An antibody Fv against a bacterial nucleotide pyrophosphohydrolase

A glutamate at the start of a helix is the most distinctive residue of this site, with the antibody reaching both its side chain and its backbone. It belongs to our target, a bacterial nucleotide pyrophosphohydrolase. All the structures and binding effects here are computed, and none is measured.

The target sequence is MRRELDALLAFHRAMNSYIAERPTARLPEDVAAVRLALLEEELQEYREALAAGDLATIADALTDLLYVLLGTFVSHGLQDVAEALFDEVHRSNMTKRGPDGQVLYREDGKVLKPPTYEPPDLRRVLAEGRSQP

The starting Fv is VH: EVQLQESGPSLVKPSQTLSLTCSVTGDSLSSILWSWIRKFPGNKLEYMGYILSRGTTKYHPSLKSRISITRDTSKNQYYLQLNSVTTEDTATYYCASGPLNVWGAGTTVTVSS VL: DIVLTQSPATLSVTPGDSVSLSCRASQSVDKSVHWYQQKSHESPRLLIKYASQLESGIPSRFSGSGSGTDFTLSINSVETEDFGMYFCQQSWEFPFTFGGGTKLEIK

Co-folded model of the target and the binder:
Amino acid sequence: MRRELDALLAFHRAMNSYIAERPTARLPEDVAAVRLALLEEELQEYREALAAGDLATIADALTDLLYVLLGTFVSHGLQDVAEALFDEVHRSNMTKRGPDGQVLYREDGKVLKPPTYEPPDLRRVLAEGRSQP
Amino acid sequence: EVQLQESGPSLVKPSQTLSLTCSVTGDSLSSILWSWIRKFPGNKLEYMGYILSRGTTKYHPSLKSRISITRDTSKNQYYLQLNSVTTEDTATYYCASGPLNVWGAGTTVTVSS
Amino acid sequence: DIVLTQSPATLSVTPGDSVSLSCRASQSVDKSVHWYQQKSHESPRLLIKYASQLESGIPSRFSGSGSGTDFTLSINSVETEDFGMYFCQQSWEFPFTFGGGTKLEIK
């Protein structure tokens, strides 16, 4: 994930696109409007690619969505904490598996949260990134 | 390179609708946000609103009841409509793209009877 | 609405002088201030974005600084083509707003 974020940093610098210097929740409103529109556009492209059933078009839409998503991390200044954020979300999701390795399902197939589930603590991950430049 | 050009009437009567067109040429797909700005006599600039590439709009609160910004992607055109104009709407109107890095030449509109 | 106050309203200088133009916001706009030049009979031209980022193709004698509420456009060694109007604009919060402008004129 760091290699891909470095590529997006290089792209934003080359195109003079917005980069926050530190993790930030609030973007300039013009930047926020553009990032949201880009994400919505790529998600719609994926919807259309599924309807067409063409693998190359699906791969293109997914890759573009990932590219815009990582660029949005860069816009929010999250590039140096993104791996830690992902690792914490991943750790949390893997606790949906019980201590015996069993996964509980609802009638419709949805994965249930066992009593041993631990939600992600992203506030801690962000606080650690801010205090350790 | 993106180029923008405004077109429309130079004179509009009070109470009528002002309709302007922004024609986009060049690499028009590089920008997501398209703006309308006007400059009043006396060098006062006002950001009127924008339209995003997918059609979402945002309008200055003082214009919200009278303004409409639309697009026709097949023609690479963006439109401004301003209803119920008064002499206070006399201005030079600009369209612009991105973070206002490309501006049209501007079109002067006089509202007069 | 966020009000941007530009000062001075008019600045008279001789070519070769160095000048600073001020833009003050009524509340913090972080670094979301942009600077434009407009000469007679021309469209505005973006000079500086996000307080200090020089736009491609703009001479290096132009620079910007500031954050929060106080922003400065500096021109090192004014040239004859630099005379005209200068505007600041904020994009931190909608509606986006412009300053009243500073006229840079020959002394």

HC and LC mark the antibody's heavy and light chains, each numbered sequentially rather than by an antibody scheme. That glutamate is target Glu29. Before it lies a loop running through Asn16, Tyr18, Arg26 and Pro28, and after it the helix presents Asp30, Val31, Ala33, Val34, Ala37, Leu38, Glu40 and Glu41. The LC covers the loop and the start of the helix, and the HC lies along the rest. The starting design is our first running best.

We begin with HC S53R/K58Y and LC K49D. HC Ser53 grazes target Glu41, HC Lys58 forms a salt bridge with Glu29, and LC Lys49 hydrogen-bonds to the backbone of Asn16. The variant scores far below the start, and the model cannot place it reliably. Removing two lysines that serve as polar partners may be the cost, though the changes cannot be separated.

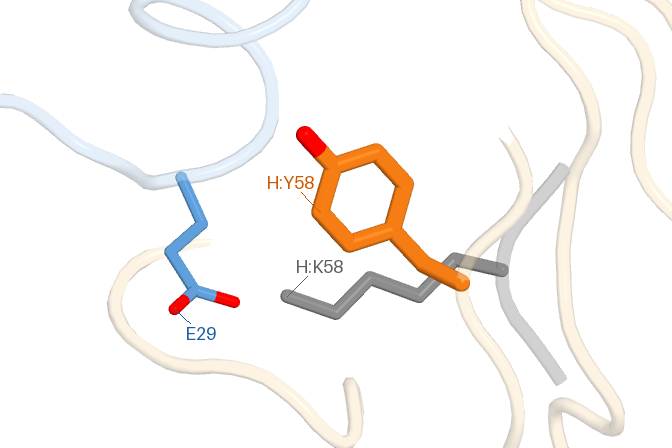
HC K58Y beside target Glu29, with the old side chain gray, the new one orange and target residues blue. Here and below, any dashes link polar atoms that lie close in one sampled model; only those that persist from model to model count as bonds in the text.

Next come HC L33S/Y50V and LC S91R. HC Leu33 rests on target Val34, HC Tyr50 brushes Ala33, and LC Ser91 hydrogen-bonds to Asp30 and the Glu29 backbone. This is predicted to weaken binding greatly, and no dependable complex emerges. Arginine may be too large for the serine's place, while the HC changes remove nonpolar surface.

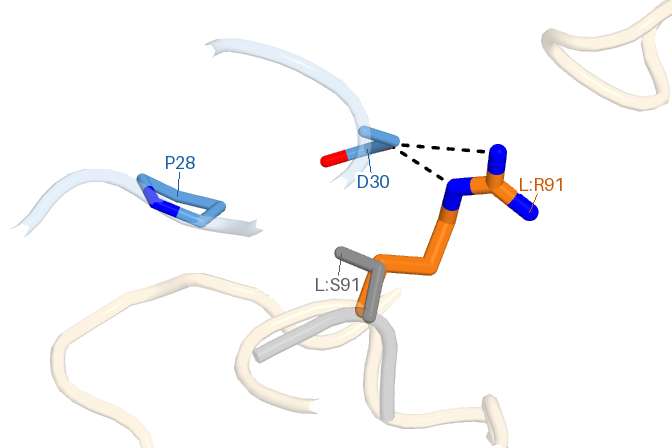
LC S91R with target Pro28 and Asp30.

Now take HC I32V with LC W92Y/F96I. HC Ile32 touches target Val34 and Leu38, LC Trp92 covers Arg26 through Pro28, and LC Phe96 lies against Glu29 and Asp30. By the model, this variant is far less likely to bind. Its position is uncertain, but shrinking both LC aromatics could leave the approach to Glu29 poorly filled.

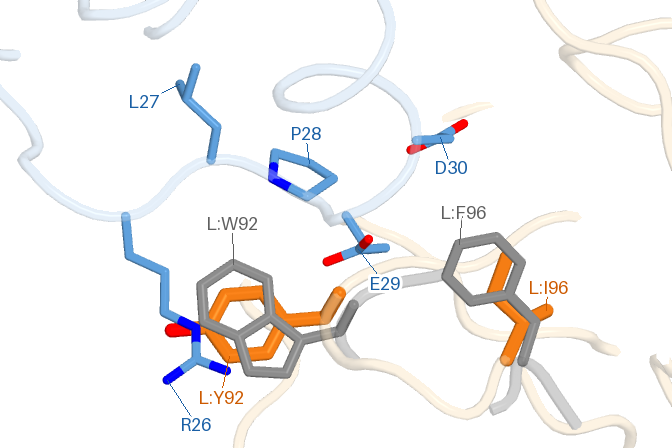
LC W92Y/F96I with target Arg26 through Asp30.

LC S32L/W92Y/F96K alters the same aromatics, along with LC Ser32, which sits against target Pro28. The predicted effect is strongly negative, again without a trustworthy structure. Leucine may crowd the proline, although W92Y, shared with the previous variant, is also a suspect.

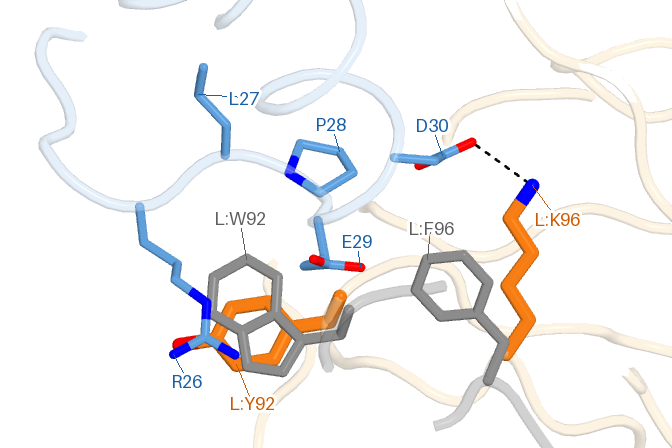
LC W92Y/F96K beside the target stretch from Arg26 to Asp30.

Consider LC Y50W/F94I/F96W. LC Tyr50 contacts target Tyr18, Pro28 and Val31 and hydrogen-bonds to Asp30, while LC Phe94 binds Glu29 through its backbone and LC Phe96 lies alongside. The modelled interaction gets much weaker, and the antibody finds no settled placement. One possible cause is that tryptophan lacks the tyrosine hydroxyl suited to Asp30.

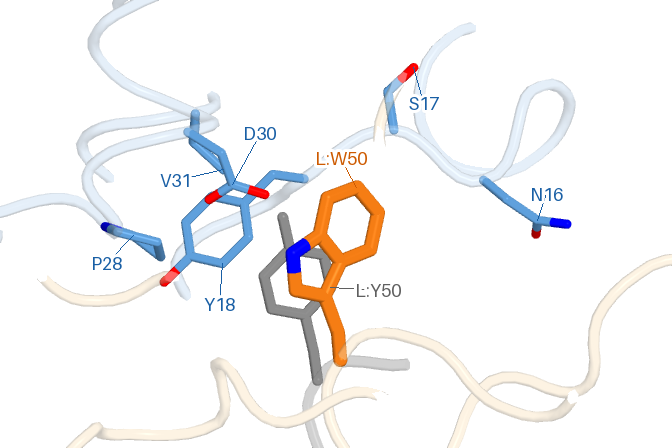
LC Y50W among target Asn16, Tyr18, Pro28, Asp30 and Val31.

HC L33M/L52M and LC S32R replace the leucine on target Val34, the leucine on Ala33 and Ala37, and the serine on Pro28. This variant scores far below the running best. With no credible complex to inspect, we can only suspect that arginine is too bulky beside Pro28, or that flexible methionines fit the helix less well.

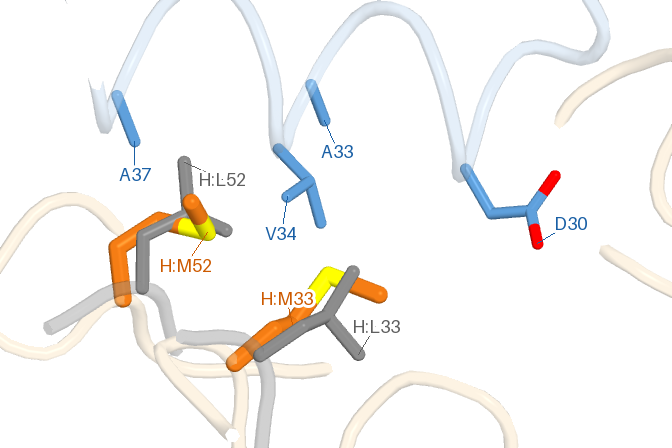
HC L33M/L52M, overlaid on the earlier design's pose, with target Asp30, Ala33, Val34 and Ala37.

We turn to HC S53H with LC Y50D/F96V. HC Ser53 lies at the edge of target Glu41, and both LC aromatics contact Asp30. The changes are predicted to weaken binding sharply, leaving the arrangement unresolved. Aspartate at LC 50 would put a negative charge near Asp30 and remove a broad ring, a plausible penalty.

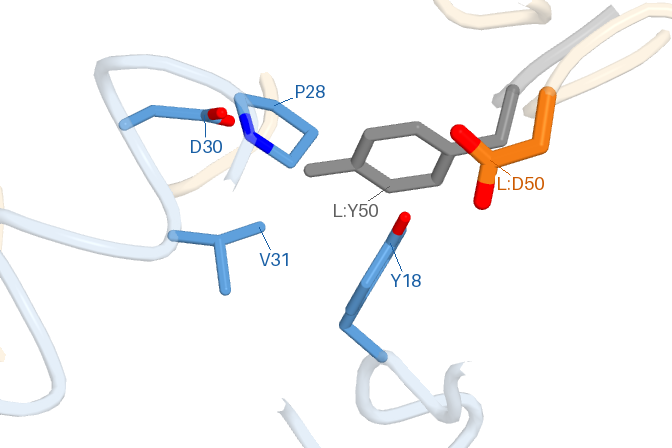
LC Y50D with target Tyr18, Pro28, Asp30 and Val31.

In HC L52T with LC K49R/F96W, the outgoing leucine touches target Ala33 and Ala37, the lysine Asn16, and the phenylalanine Glu29 and Asp30. The variant scores about level with the running best and is not carried forward. LC Trp96 keeps the phenylalanine's contacts, HC Thr52 retains Ala37 while HC Leu33 picks up Ala33, and LC Arg49 only skims Met15 and Asn16. Since tryptophan can fit at LC 96, suspicion in the earlier Y50W/F94I/F96W variant shifts toward its other changes.

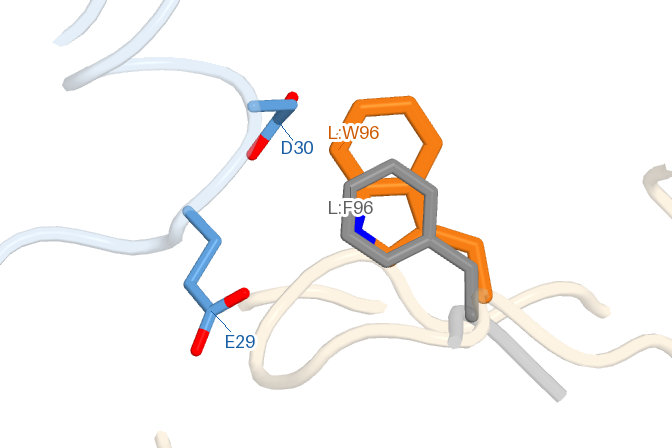
LC F96W against target Glu29 and Asp30.

Then we have HC I32M and LC S32R/K49G, at residues touching target Val34 and Leu38, Pro28, and Asn16, respectively. The predicted effect is heavily negative, and the model offers no reliable placement. Glycine cannot supply the lysine's side-chain contact, and another large residue at LC 32 suggests crowding again.

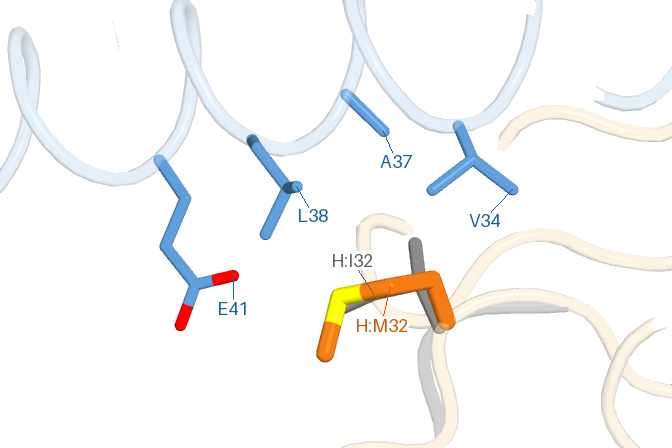
HC I32M, overlaid on the earlier design's pose, with target Val34, Ala37, Leu38 and Glu41.

HC I32Y with LC Q53H/F94H revisits the isoleucine on target Val34 and Leu38. LC Gln53 just reaches Asn16, and LC Phe94 makes its backbone bond to Glu29. The modelled interaction gets weaker. Both histidines preserve the old contacts, but HC Tyr32 trades Val34 for a hydrogen bond to Glu41, and LC Tyr50 loses Pro28. The new polar contacts, which include LC Asp30 to target Tyr18, may not repay that lost packing.

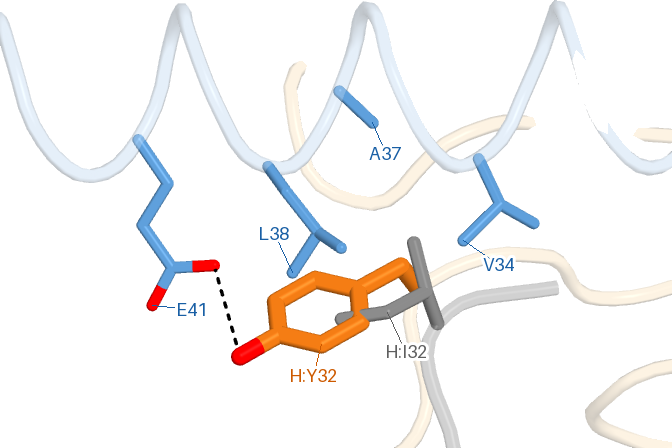
HC I32Y with target Val34, Ala37, Leu38 and Glu41.

Now look at HC I32V/R54N and LC S91T. HC Ile32 covers target Val34 and Leu38, HC Arg54 lies against Glu40, Glu41 and Gln44 without a salt bridge, and LC Ser91 holds Glu29 and Asp30. The combination is predicted to strengthen binding and becomes the running best. Valine and threonine keep their predecessors' contacts, while HC Asn54 hydrogen-bonds to Glu40. A short, directed polar contact may suit this spot better than a long arginine, though no change is tested alone.

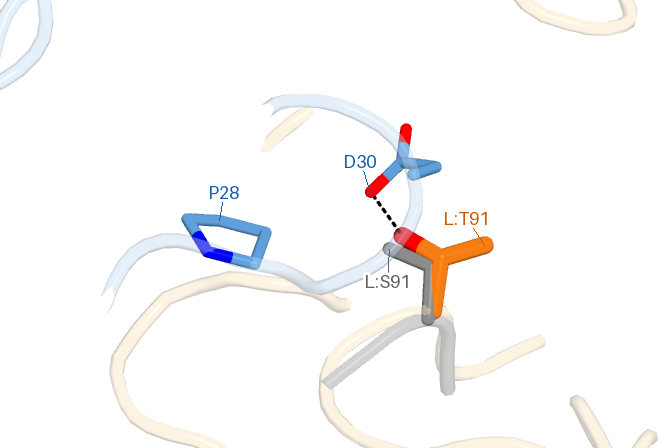
LC S91T beside target Pro28 and Asp30.

On that background comes LC Q53N/W92E/F96R, replacing the glutamine near target Asn16, the tryptophan over Arg26 through Pro28, and the phenylalanine on Glu29 and Asp30. The predicted effect is roughly neutral, so the running best stands. LC Glu92 forms a salt bridge with Arg26 and keeps the backbone bond to Glu29, LC Arg96 pairs with Glu29, and LC Asn53 settles against Asn16. Matched charges apparently offset lost aromatic packing, so these rings are not indispensable.

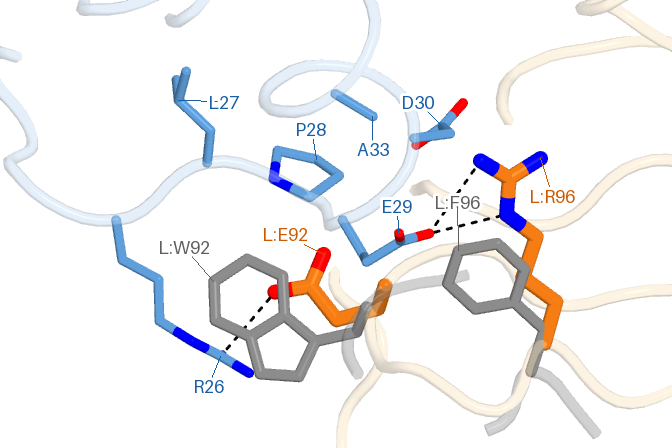
LC W92E/F96R with target Arg26 through Asp30, and Ala33.

LC K31R/K49R/L54Q addresses the target's loop. LC Lys31 forms a salt bridge with Glu21, LC Lys49 bonds to the Asn16 backbone, and LC Leu54 grazes Asn16. By the model, this variant is more likely to bind, and it takes over as the running best. LC Arg31 keeps Glu21 and adds a hydrogen bond to the Ile19 backbone, while LC Arg49 preserves the lysine's contacts. The backbone of LC Gln54 now bonds to Asn16, as do LC Gln53 and Glu55, and LC Asp30 bonds to target Tyr18. The gain probably reflects this whole network.

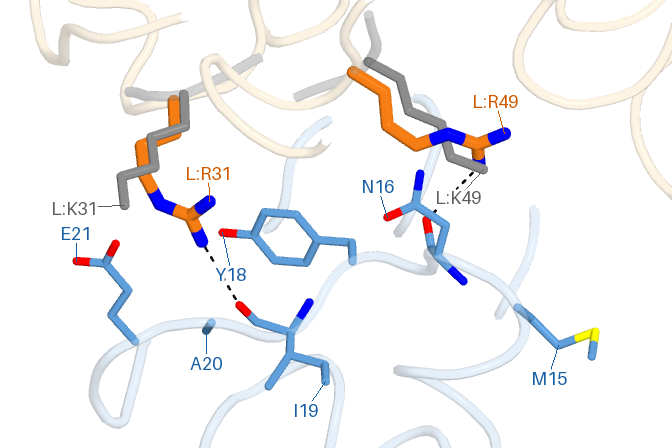
LC K31R/K49R with target Met15, Asn16 and Tyr18 through Glu21.

Next are HC P99F and LC S32A/S52N. Neither HC Pro99 nor LC Ser52 has a steady target contact, and LC Ser32 sits against Pro28. The variant scores above the running best and replaces it. HC Phe99 reaches Asp30, Val31 and Val34, LC Ala32 stays on Pro28, and LC Asn52 remains out of contact. The ring covering unused nonpolar surface on the helix is the likeliest explanation, though it arrives with two other changes.

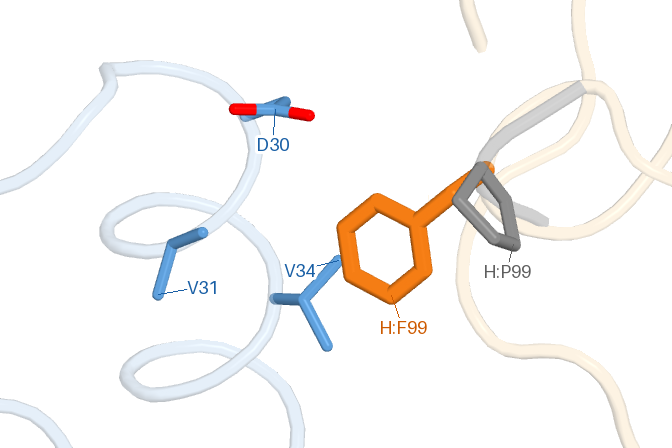
HC P99F against target Asp30, Val31 and Val34.

HC L52R/N54H/F99G replaces the leucine on target Ala33 and Ala37, the asparagine bonded to Glu40, and that new phenylalanine. The modelled interaction gets weaker, and the changes are dropped. HC Arg52 gains a salt bridge with Glu40, but HC His54 touches Glu40 and Gln44 without a hydrogen bond, and HC Gly99 loses contact. HC Val32 also leaves Val34, and LC Arg49 leaves Asn16. The salt bridge seems insufficient to cover these losses.

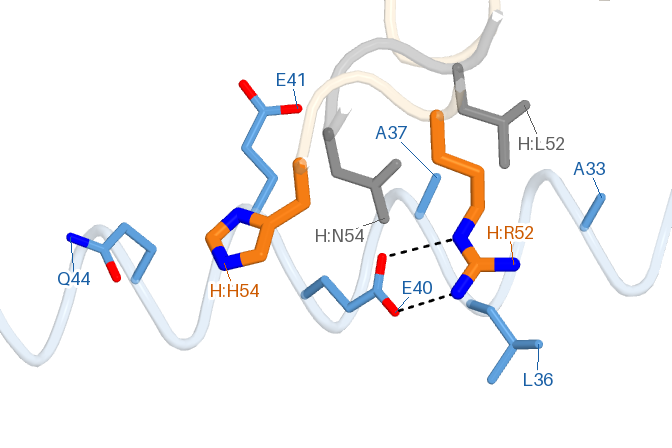
HC L52R/N54H with target Ala33, Leu36, Ala37, Glu40, Glu41 and Gln44.

We also have HC F99M with LC Q53N/E55T. HC Phe99 covers target Asp30, Val31 and Val34, LC Gln53 bonds to Asn16 and the Ser17 backbone, and LC Glu55 bonds to Asn16. The predicted effect is negative. HC Met99 misses Val31, LC Asn53 keeps an Asn16 bond but loses the backbone ones, and LC Thr55 scarcely reaches the loop. LC Arg49 and Gln54 lose their Asn16 bonds too. Reduced helix coverage and a thinner polar network may both contribute.

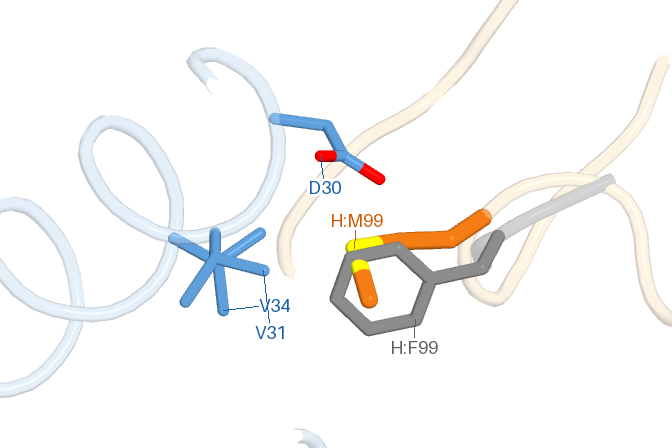
HC F99M with target Asp30, Val31 and Val34.

The overall best therefore carries HC I32V/R54N/P99F and LC K31R/S32A/K49R/S52N/L54Q/S91T. It scores far above the start, with a confidently predicted interface.

Its sequence is VH: EVQLQESGPSLVKPSQTLSLTCSVTGDSLSSVLWSWIRKFPGNKLEYMGYILSNGTTKYHPSLKSRISITRDTSKNQYYLQLNSVTTEDTATYYCASGFLNVWGAGTTVTVSS VL: DIVLTQSPATLSVTPGDSVSLSCRASQSVDRAVHWYQQKSHESPRLLIRYANQQESGIPSRFSGSGSGTDFTLSINSVETEDFGMYFCQQTWEFPFTFGGGTKLEIK

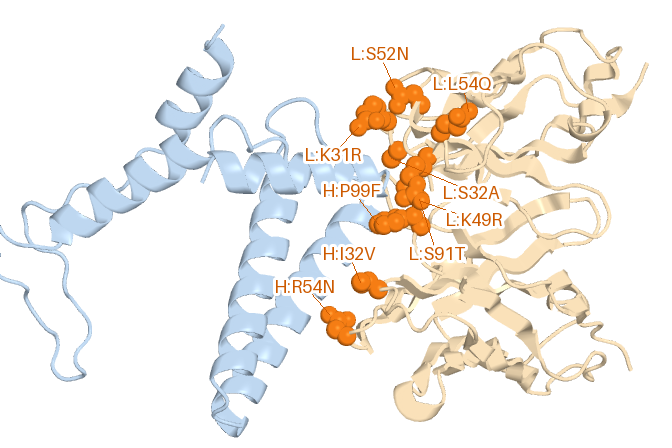
The final complex, with the target pale blue, the binder pale orange and side chains that differ from the start as orange spheres.

So what does this target want? Around its Glu29 and Asp30, the predictions favor backbone hydrogen bonds from LC 91, 92 and 94, a small hydroxyl side chain at LC 91, tyrosine at LC 50 and lysine at HC 58. LC 92 and 96 can be tryptophan and phenylalanine, or a glutamate and arginine matched to target Arg26 and Glu29.

Along the helix, they favor an aromatic ring at HC 99, compact nonpolar residues at HC 32, 33 and 52, and short polar ones at HC 53 and 54 for Glu41 and Glu40. At the loop, they favor arginines at LC 31 and 49 and polar side chains at LC 53 and 55 long enough to reach Asn16.

The predictions argue against bulk at LC 32 and 91, replacing LC Tyr50, shrinking HC Phe99, and giving up Val34 packing for an added polar contact. Because every variant combines changes, each of these preferences remains an inference.